Designing a small protein against the toxin RelE

A tryptophan sits beside a methionine on a strand of RelE, an addiction module toxin from Planctomycetia, with helices presenting more hydrophobic side chains nearby. This surface is the target for a 74-residue minibinder.

Target sequence: MELDEFQDEWKELGLDIENDLWALQLMIMSGPKDSPVIPGTGGLRKIRFAPGRWKKGKSGAARICYVYFEEHWMVLLVTVYGKNEKDNLTEDEKAGIKQYIHMIEKFLSERDFR

Starting binder: QRRRKRRGFAFFLLAFALLILGGDPKTLEIALELADMLVKEYAEENGLSQEEYDELRSSNRRIVRRQFFRRKRQ

All structures and effects on binding here are computed from a model's assessment of the interface, not measured.

At the start, the binder's short strand pairs with the target's backbone around V75. Its first helix lies against target M74, I104 and F107, and its second reaches target E18 and W22. Each trial mutates the parent sequence, meaning the best binder so far.

Trial 1. What do A15I, L19R, A31V and L48F do together?

Result: The binder is predicted to bind worse, and its pose shifts. On the binder's strand, L19 packs against target Q25, V75 and L77 and forms a backbone hydrogen bond with V75; arginine exchanges all this for contact with target W73. I15 and V31 only graze the target, and F48 makes no steady contact. A charge in a largely hydrophobic spot is a plausible cause, though it is not tested alone.

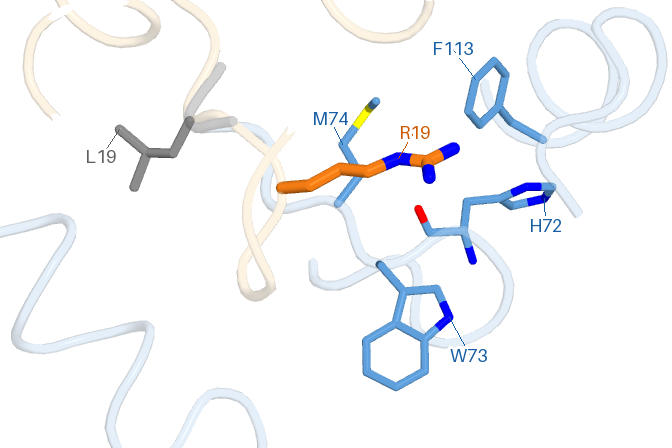
L19R near target W73 and M74, with the old binder overlaid on the new pose, the old side chain gray, the new one orange and target residues blue. Throughout, dashed lines are the polar contacts of just the one model drawn; the text follows the consensus of the predictions, so the two can differ.

Trial 2. How does the binder respond to R4Q and F12M?

Result: The pair is predicted to be tolerated, and the parent stays. Position 4 has no steady contact either way. Loop residue F12 lies on target E5, F6, V78 and T79, while methionine keeps only T79, suggesting that the ring's wider coverage adds little.

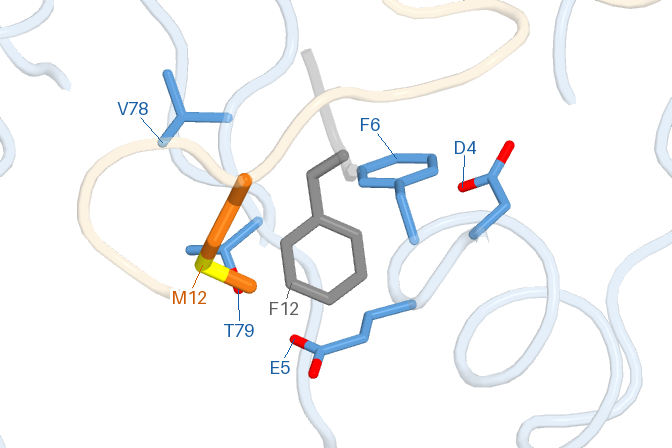
F12M beside target E5, F6, V78 and T79.

Trial 3. What if the loop after the strand takes G22L?

Result: This mutation is predicted to be damaging. Glycine only brushes target W73 and leucine packs against it, but binder A31 loses target M74. Glycine allows backbone angles that leucine disfavors, so the loop may need that freedom more than the extra contact.

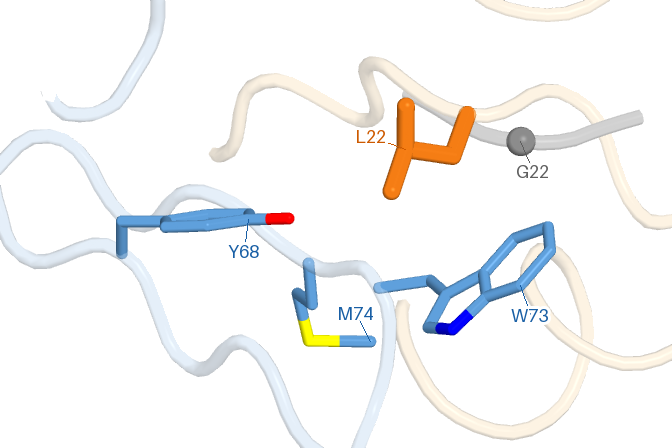
G22L near target Y68, W73 and M74.

Trial 4. Does I30L, in the first helix, make a difference?

Result: The binder is predicted to bind better, and I30L enters the parent sequence. Isoleucine packs on target M74 alone, whereas leucine also reaches target L108, R111 and D112. Binder L34 and L38 gain target L108 and Y100, respectively. Leucine branches farther from the backbone and suits helices, which probably helps this one settle against the target.

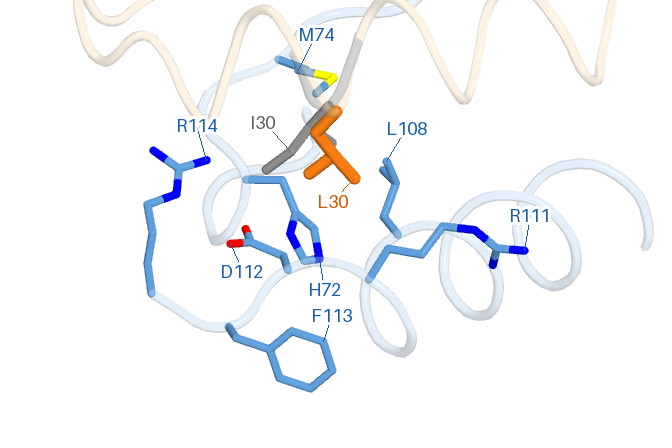
I30L among target M74, L108, R111 and D112.

Trial 5. What follows from L14I, L19I, L30Y and A31D?

Result: The combination is predicted to bind far worse. No reliable pose emerges, so the new contacts cannot be read. In the parent, L14 grazes the target, L19 lies on its strands, and L30 and A31 both meet its M74. A large ring and a charge could each disturb that packing, but neither is isolated.

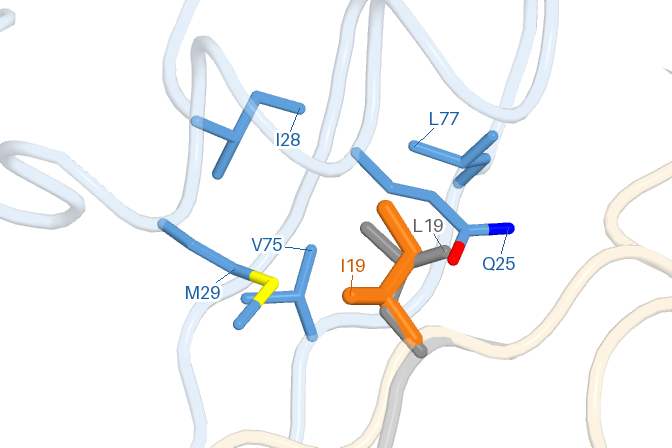
L19I with target Q25, M29, V75 and L77.

Trial 6. What about L13I, in the loop before the strand?

Result: The swap is predicted to be tolerated and is not kept. Leucine skims target L3, while isoleucine packs on target F6 and V78. These hydrophobic contacts look suitable, and the structure does not explain why they bring no gain.

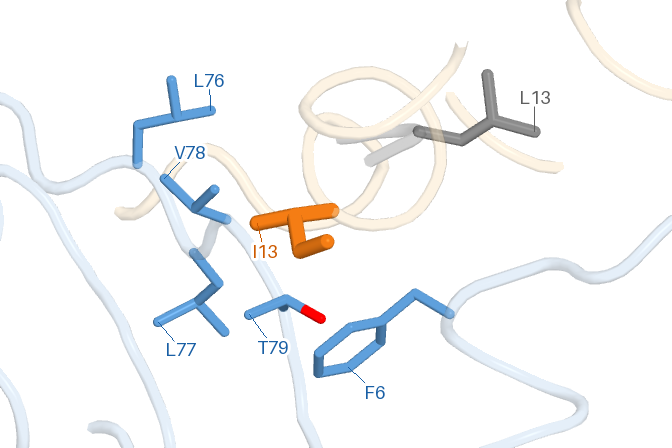
L13I near target F6 and V78, with the old binder overlaid on the new pose.

Trial 7. How does the strand fare with L19Q?

Result: Predicted binding is worse. Glutamine still touches target Q25 and V75 but loses L77 and the backbone hydrogen bond to V75. A polar amide probably fits this greasy surface less well than leucine, in keeping with the earlier arginine variant.

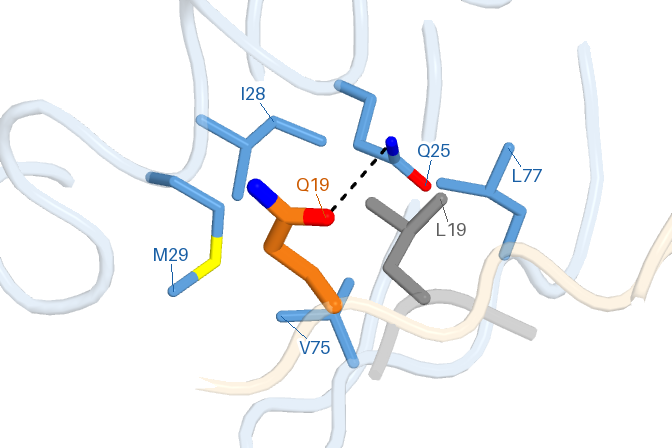
L19Q beside target Q25, V75 and L77.

Trial 8. And with L18D, one position earlier?

Result: This mutation is predicted to be severely damaging. Leucine rests on target M74, while aspartate scarcely reaches target W73. The pose moves, and binder A17 loses its backbone hydrogen bond to target L77. Aspartate is charged and a poor strand former, so it likely upsets both packing and pairing.

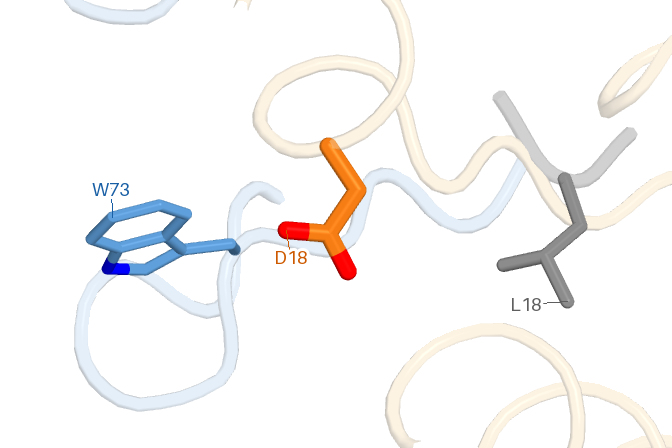
L18D near target W73, with the old binder overlaid on the new pose.

Trial 9. What happens with F9T and L30F?

Result: The binder is predicted to bind much worse. Threonine gives up the loop's contact with target I97 and only grazes target E5. Phenylalanine at 30 retains target D112 but loses M74, L108 and R111, and binder A31 and L34 lose contacts too. The ring may be too bulky here, although F9T could also contribute.

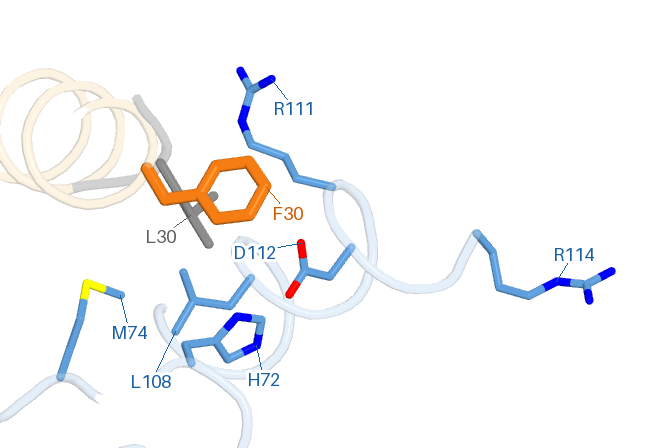
L30F among target M74, L108, R111 and D112.

Trial 10. What does E33Q do to the first helix?

Result: It is predicted to be neutral, leaving the parent unchanged. Glutamine still packs on target F107 but cannot form glutamate's salt bridge with target R111. That bridge seems dispensable, as charge pairs open to water often are.

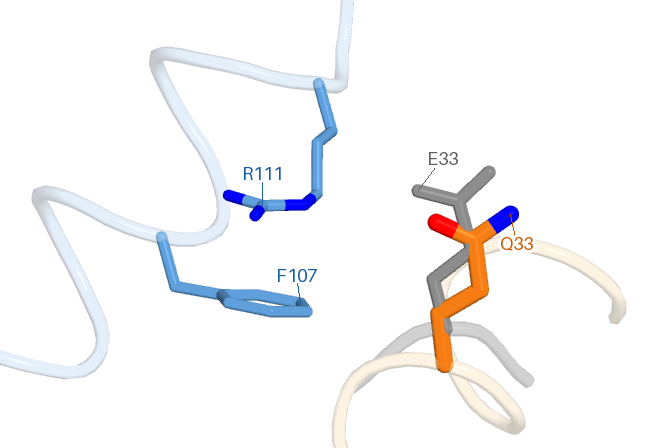
E33Q beside target F107 and R111.

Trial 11. What comes of A17I and L21M, flanking the strand?

Result: Together they are predicted to be advantageous, and both are carried forward. The local contacts do not explain why. I17 only brushes target V75 and L76, without alanine's backbone bond to L77, and M21 keeps only W73 from leucine's broad patch. The gain may lie in the second helix, where binder S59 and I63 now meet target Q7, and R66 bonds to the backbone of target I17.

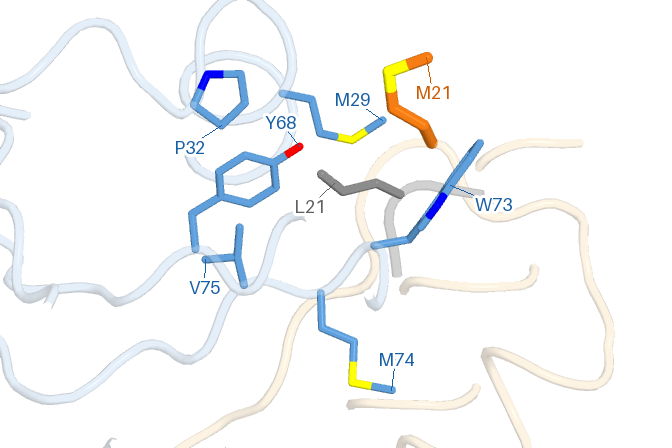
L21M among target M29, P32, Y68, W73 and V75.

Trial 12. How do L18V and A31R fare?

Result: The pair is predicted to bind far worse, with no dependable pose. In the parent, L18 lightly touches target V75 and A31 packs on target M74. Arginine may not fit where alanine does. Every replacement of A31 tried accompanies a worse design, though always alongside other mutations.

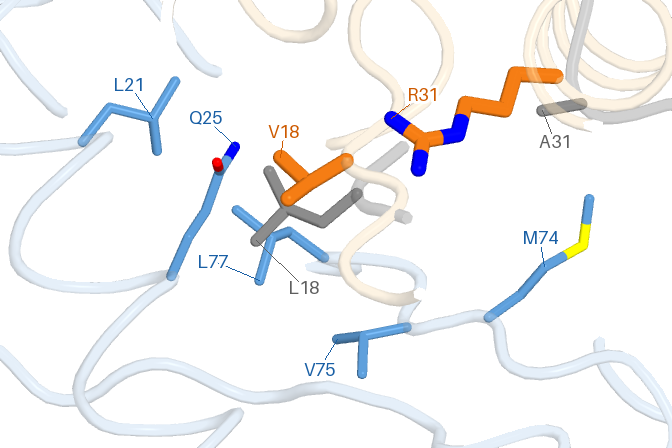
L18V and A31R with target M74, V75 and L77.

Trial 13. What does L19I do on its own?

Result: It is predicted to be tolerated, and the parent stands. Leucine makes only light contact in this parent's model, while isoleucine packs on target Q25, M29, V75 and L77 and bonds to the V75 backbone. Hydrogen bonds lost from binder R66 and Q67 may offset this. Either hydrophobic residue seems to serve, so trial 5 probably suffers from its other mutations.

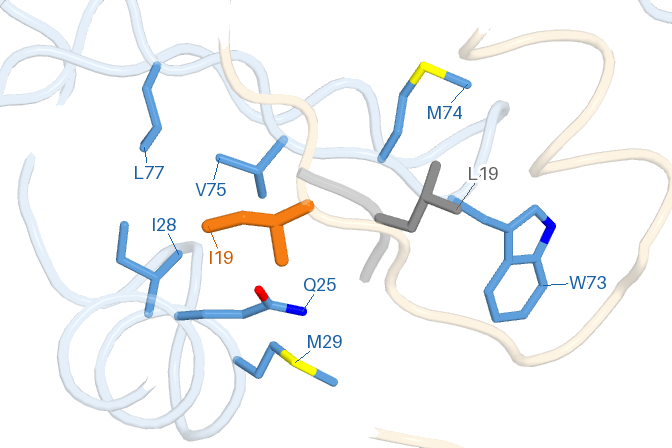
L19I beside target Q25, M29, V75 and L77.

Trial 14. Does A43S, late in the first helix, matter?

Result: Predicted binding is about the same, and the mutation is dropped. Neither side chain makes steady contact with the target, so a small polar change here likely has little to disturb.

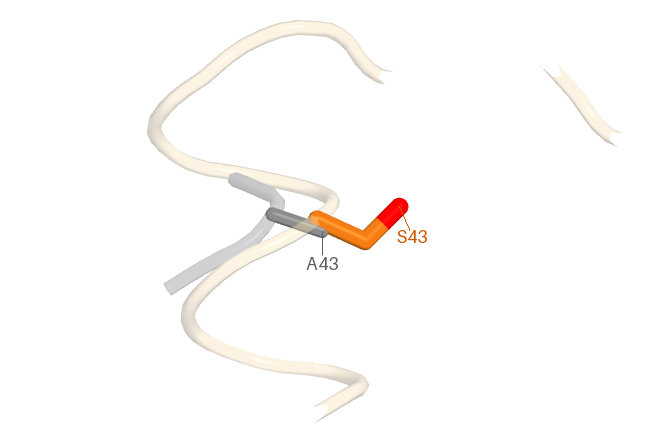
A43S, with no target residue close enough to be drawn.

Trial 15. What is the effect of F12M, L38F, E41A and E55D?

Result: The set is predicted to be damaging. M12 trades target T79 for glancing contacts, A41 loses a light touch on target M103, and position 55 remains out of contact. F38 adds target L76 and Y100 to leucine's I104, yet binder L34 and M37 lose target L108 and M103. The larger ring may displace the helix, though its role is not isolated.

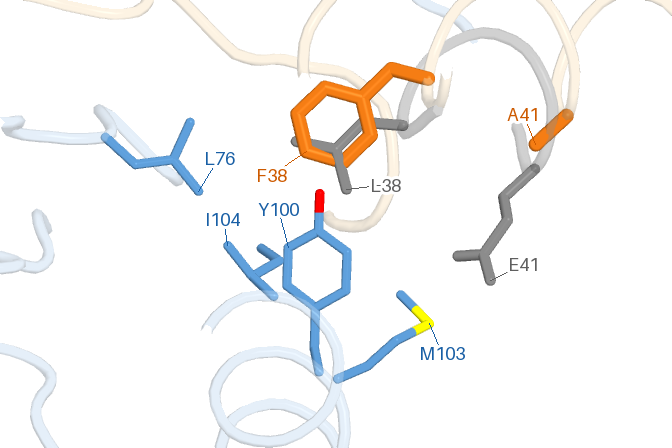
L38F and E41A near target L76, Y100, M103 and I104.

Trial 16. What about R4Y with K26A?

Result: These are predicted to be tolerated and are not kept. Position 4 again makes no steady contact, and position 26 only skims target R114 before and after. Neither positive charge appears important.

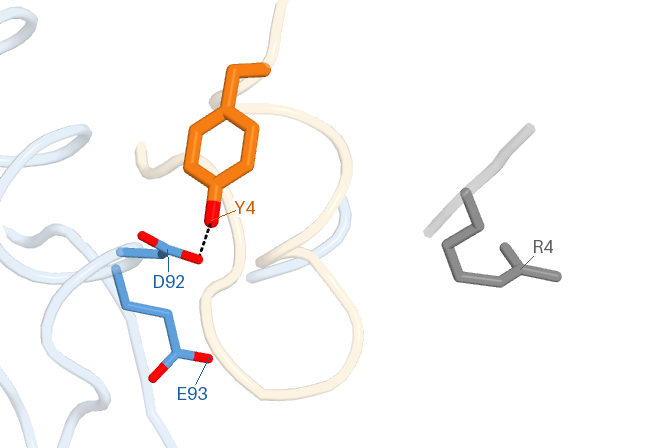
R4Y near target D92 and E93, with the old binder overlaid on the new pose.

Trial 17. What do A10V, E55R, R66E and Q67L do?

Result: The binder is predicted to bind better, in a shifted pose, and all four join the parent sequence. Position 10 stays out of contact. In the second helix, R55 gains a salt bridge with target E2, while E66 gives up arginine's bridge with target E18. L67 packs on target L21, W22 and Q25 as glutamine does, with the hydrogen bond to Q25 now coming from its backbone. The new charge pair and greasier side chain are plausible helpers, but the credit cannot be divided.

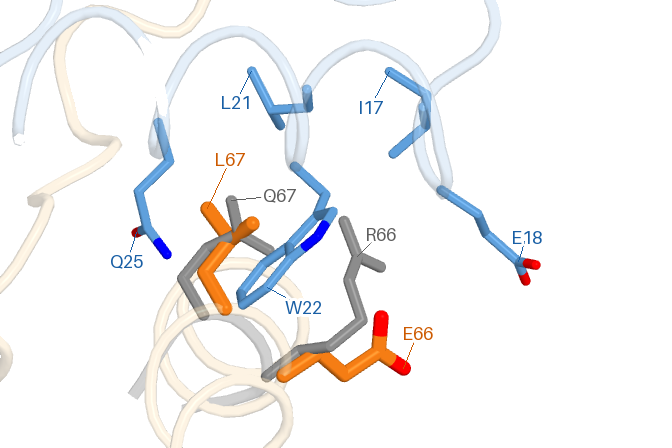
Q67L and R66E near target E18, L21, W22 and Q25.

Trial 18. How does the binder take L13Y, M21L, E41S and R70Y?

Result: It is predicted to bind far worse. Y13 swaps faint contacts for another with target Y100, and S41 loses its brush with target M103. In this parent M21 covers the broad patch around target W73, and leucine retains all of it but M74. Y70 still packs on target W22 but loses arginine's hydrogen bonds to target N19 and the E18 backbone. That polar loss is a reasonable suspect, though untested alone.

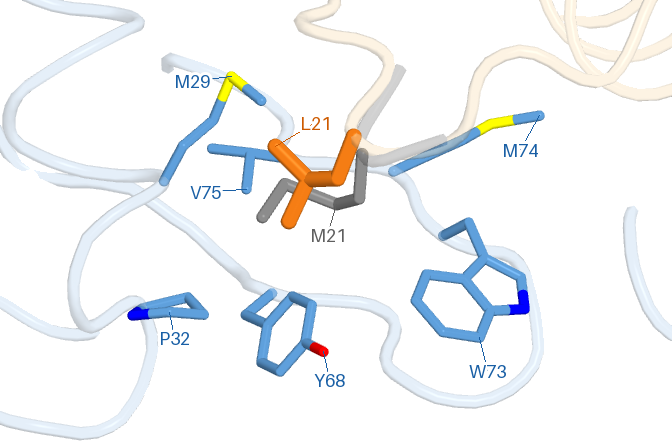
M21L among target M29, P32, Y68, W73, M74 and V75.

Trial 19. What happens with F12W and I17G?

Result: The pair is predicted to be highly damaging. Tryptophan packs on target F6, V78 and T79, where phenylalanine here only grazes V78. Glycine keeps the backbone bond to target L77 but loses the packing that I17 makes on F6 and L77 in this parent. Binder L14 and A15 also lose contacts. A cavity at 17 or crowding at 12 could be responsible.

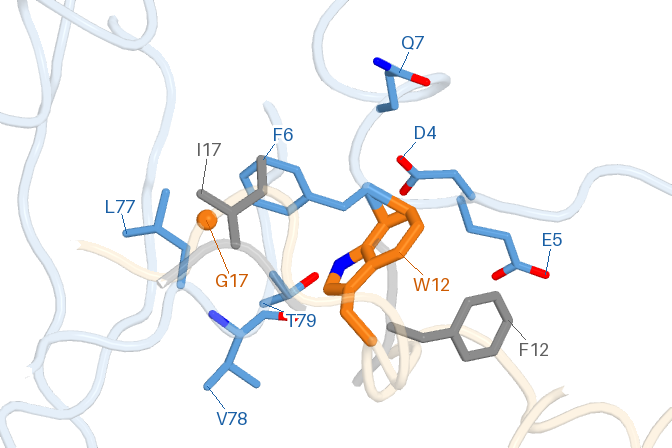
F12W and I17G near target F6, L77, V78 and T79.

The best design comes from trial 17 and is predicted to bind far better than the start, with a confidently modelled interface. It carries A10V, A17I, L21M, I30L, E55R, R66E and Q67L.

Final binder: QRRRKRRGFVFFLLAFILLIMGGDPKTLELALELADMLVKEYAEENGLSQEEYDRLRSSNRRIVRELFFRRKRQ

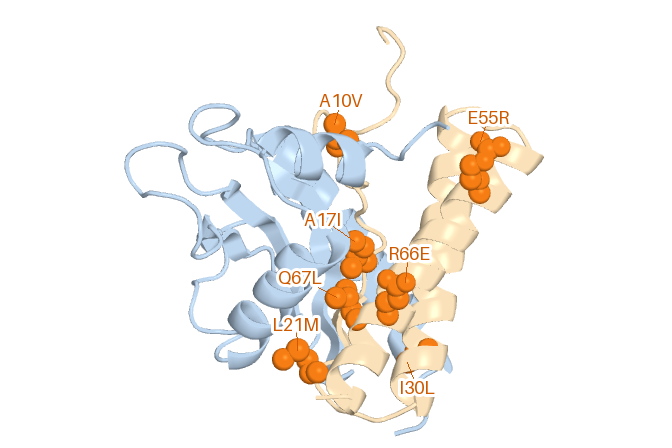
The final complex, with the target pale blue, the binder pale orange and side chains that differ from the start as orange spheres.

What does this target want from a binder? The predictions favor backbone pairing with target W73, V75 and L77, supported by hydrophobic binder side chains: isoleucine at 17, leucine at 18, leucine or isoleucine at 19, and methionine at 21. Against target M74 and the helix bearing I104, F107 and L108, they favor leucine at binder position 30, with small A31 and hydrophobic L34, M37 and L38 alongside. In the favored second helix, binder L67, R70 and R71 meet target W22, R70 adds hydrogen bonds, and R55 pairs with target E2.

The predictions argue against aspartate at binder position 18, glutamine at 19 and leucine in place of G22. Less certainly, since these come only in combinations, they disfavor rings at 30 and 38, larger residues at 31, glycine at 17, and arginine at 19 or its removal at 70. Binder positions 4, 26, 33 and 43 appear forgiving, and extra contacts alone do not ensure better predicted binding.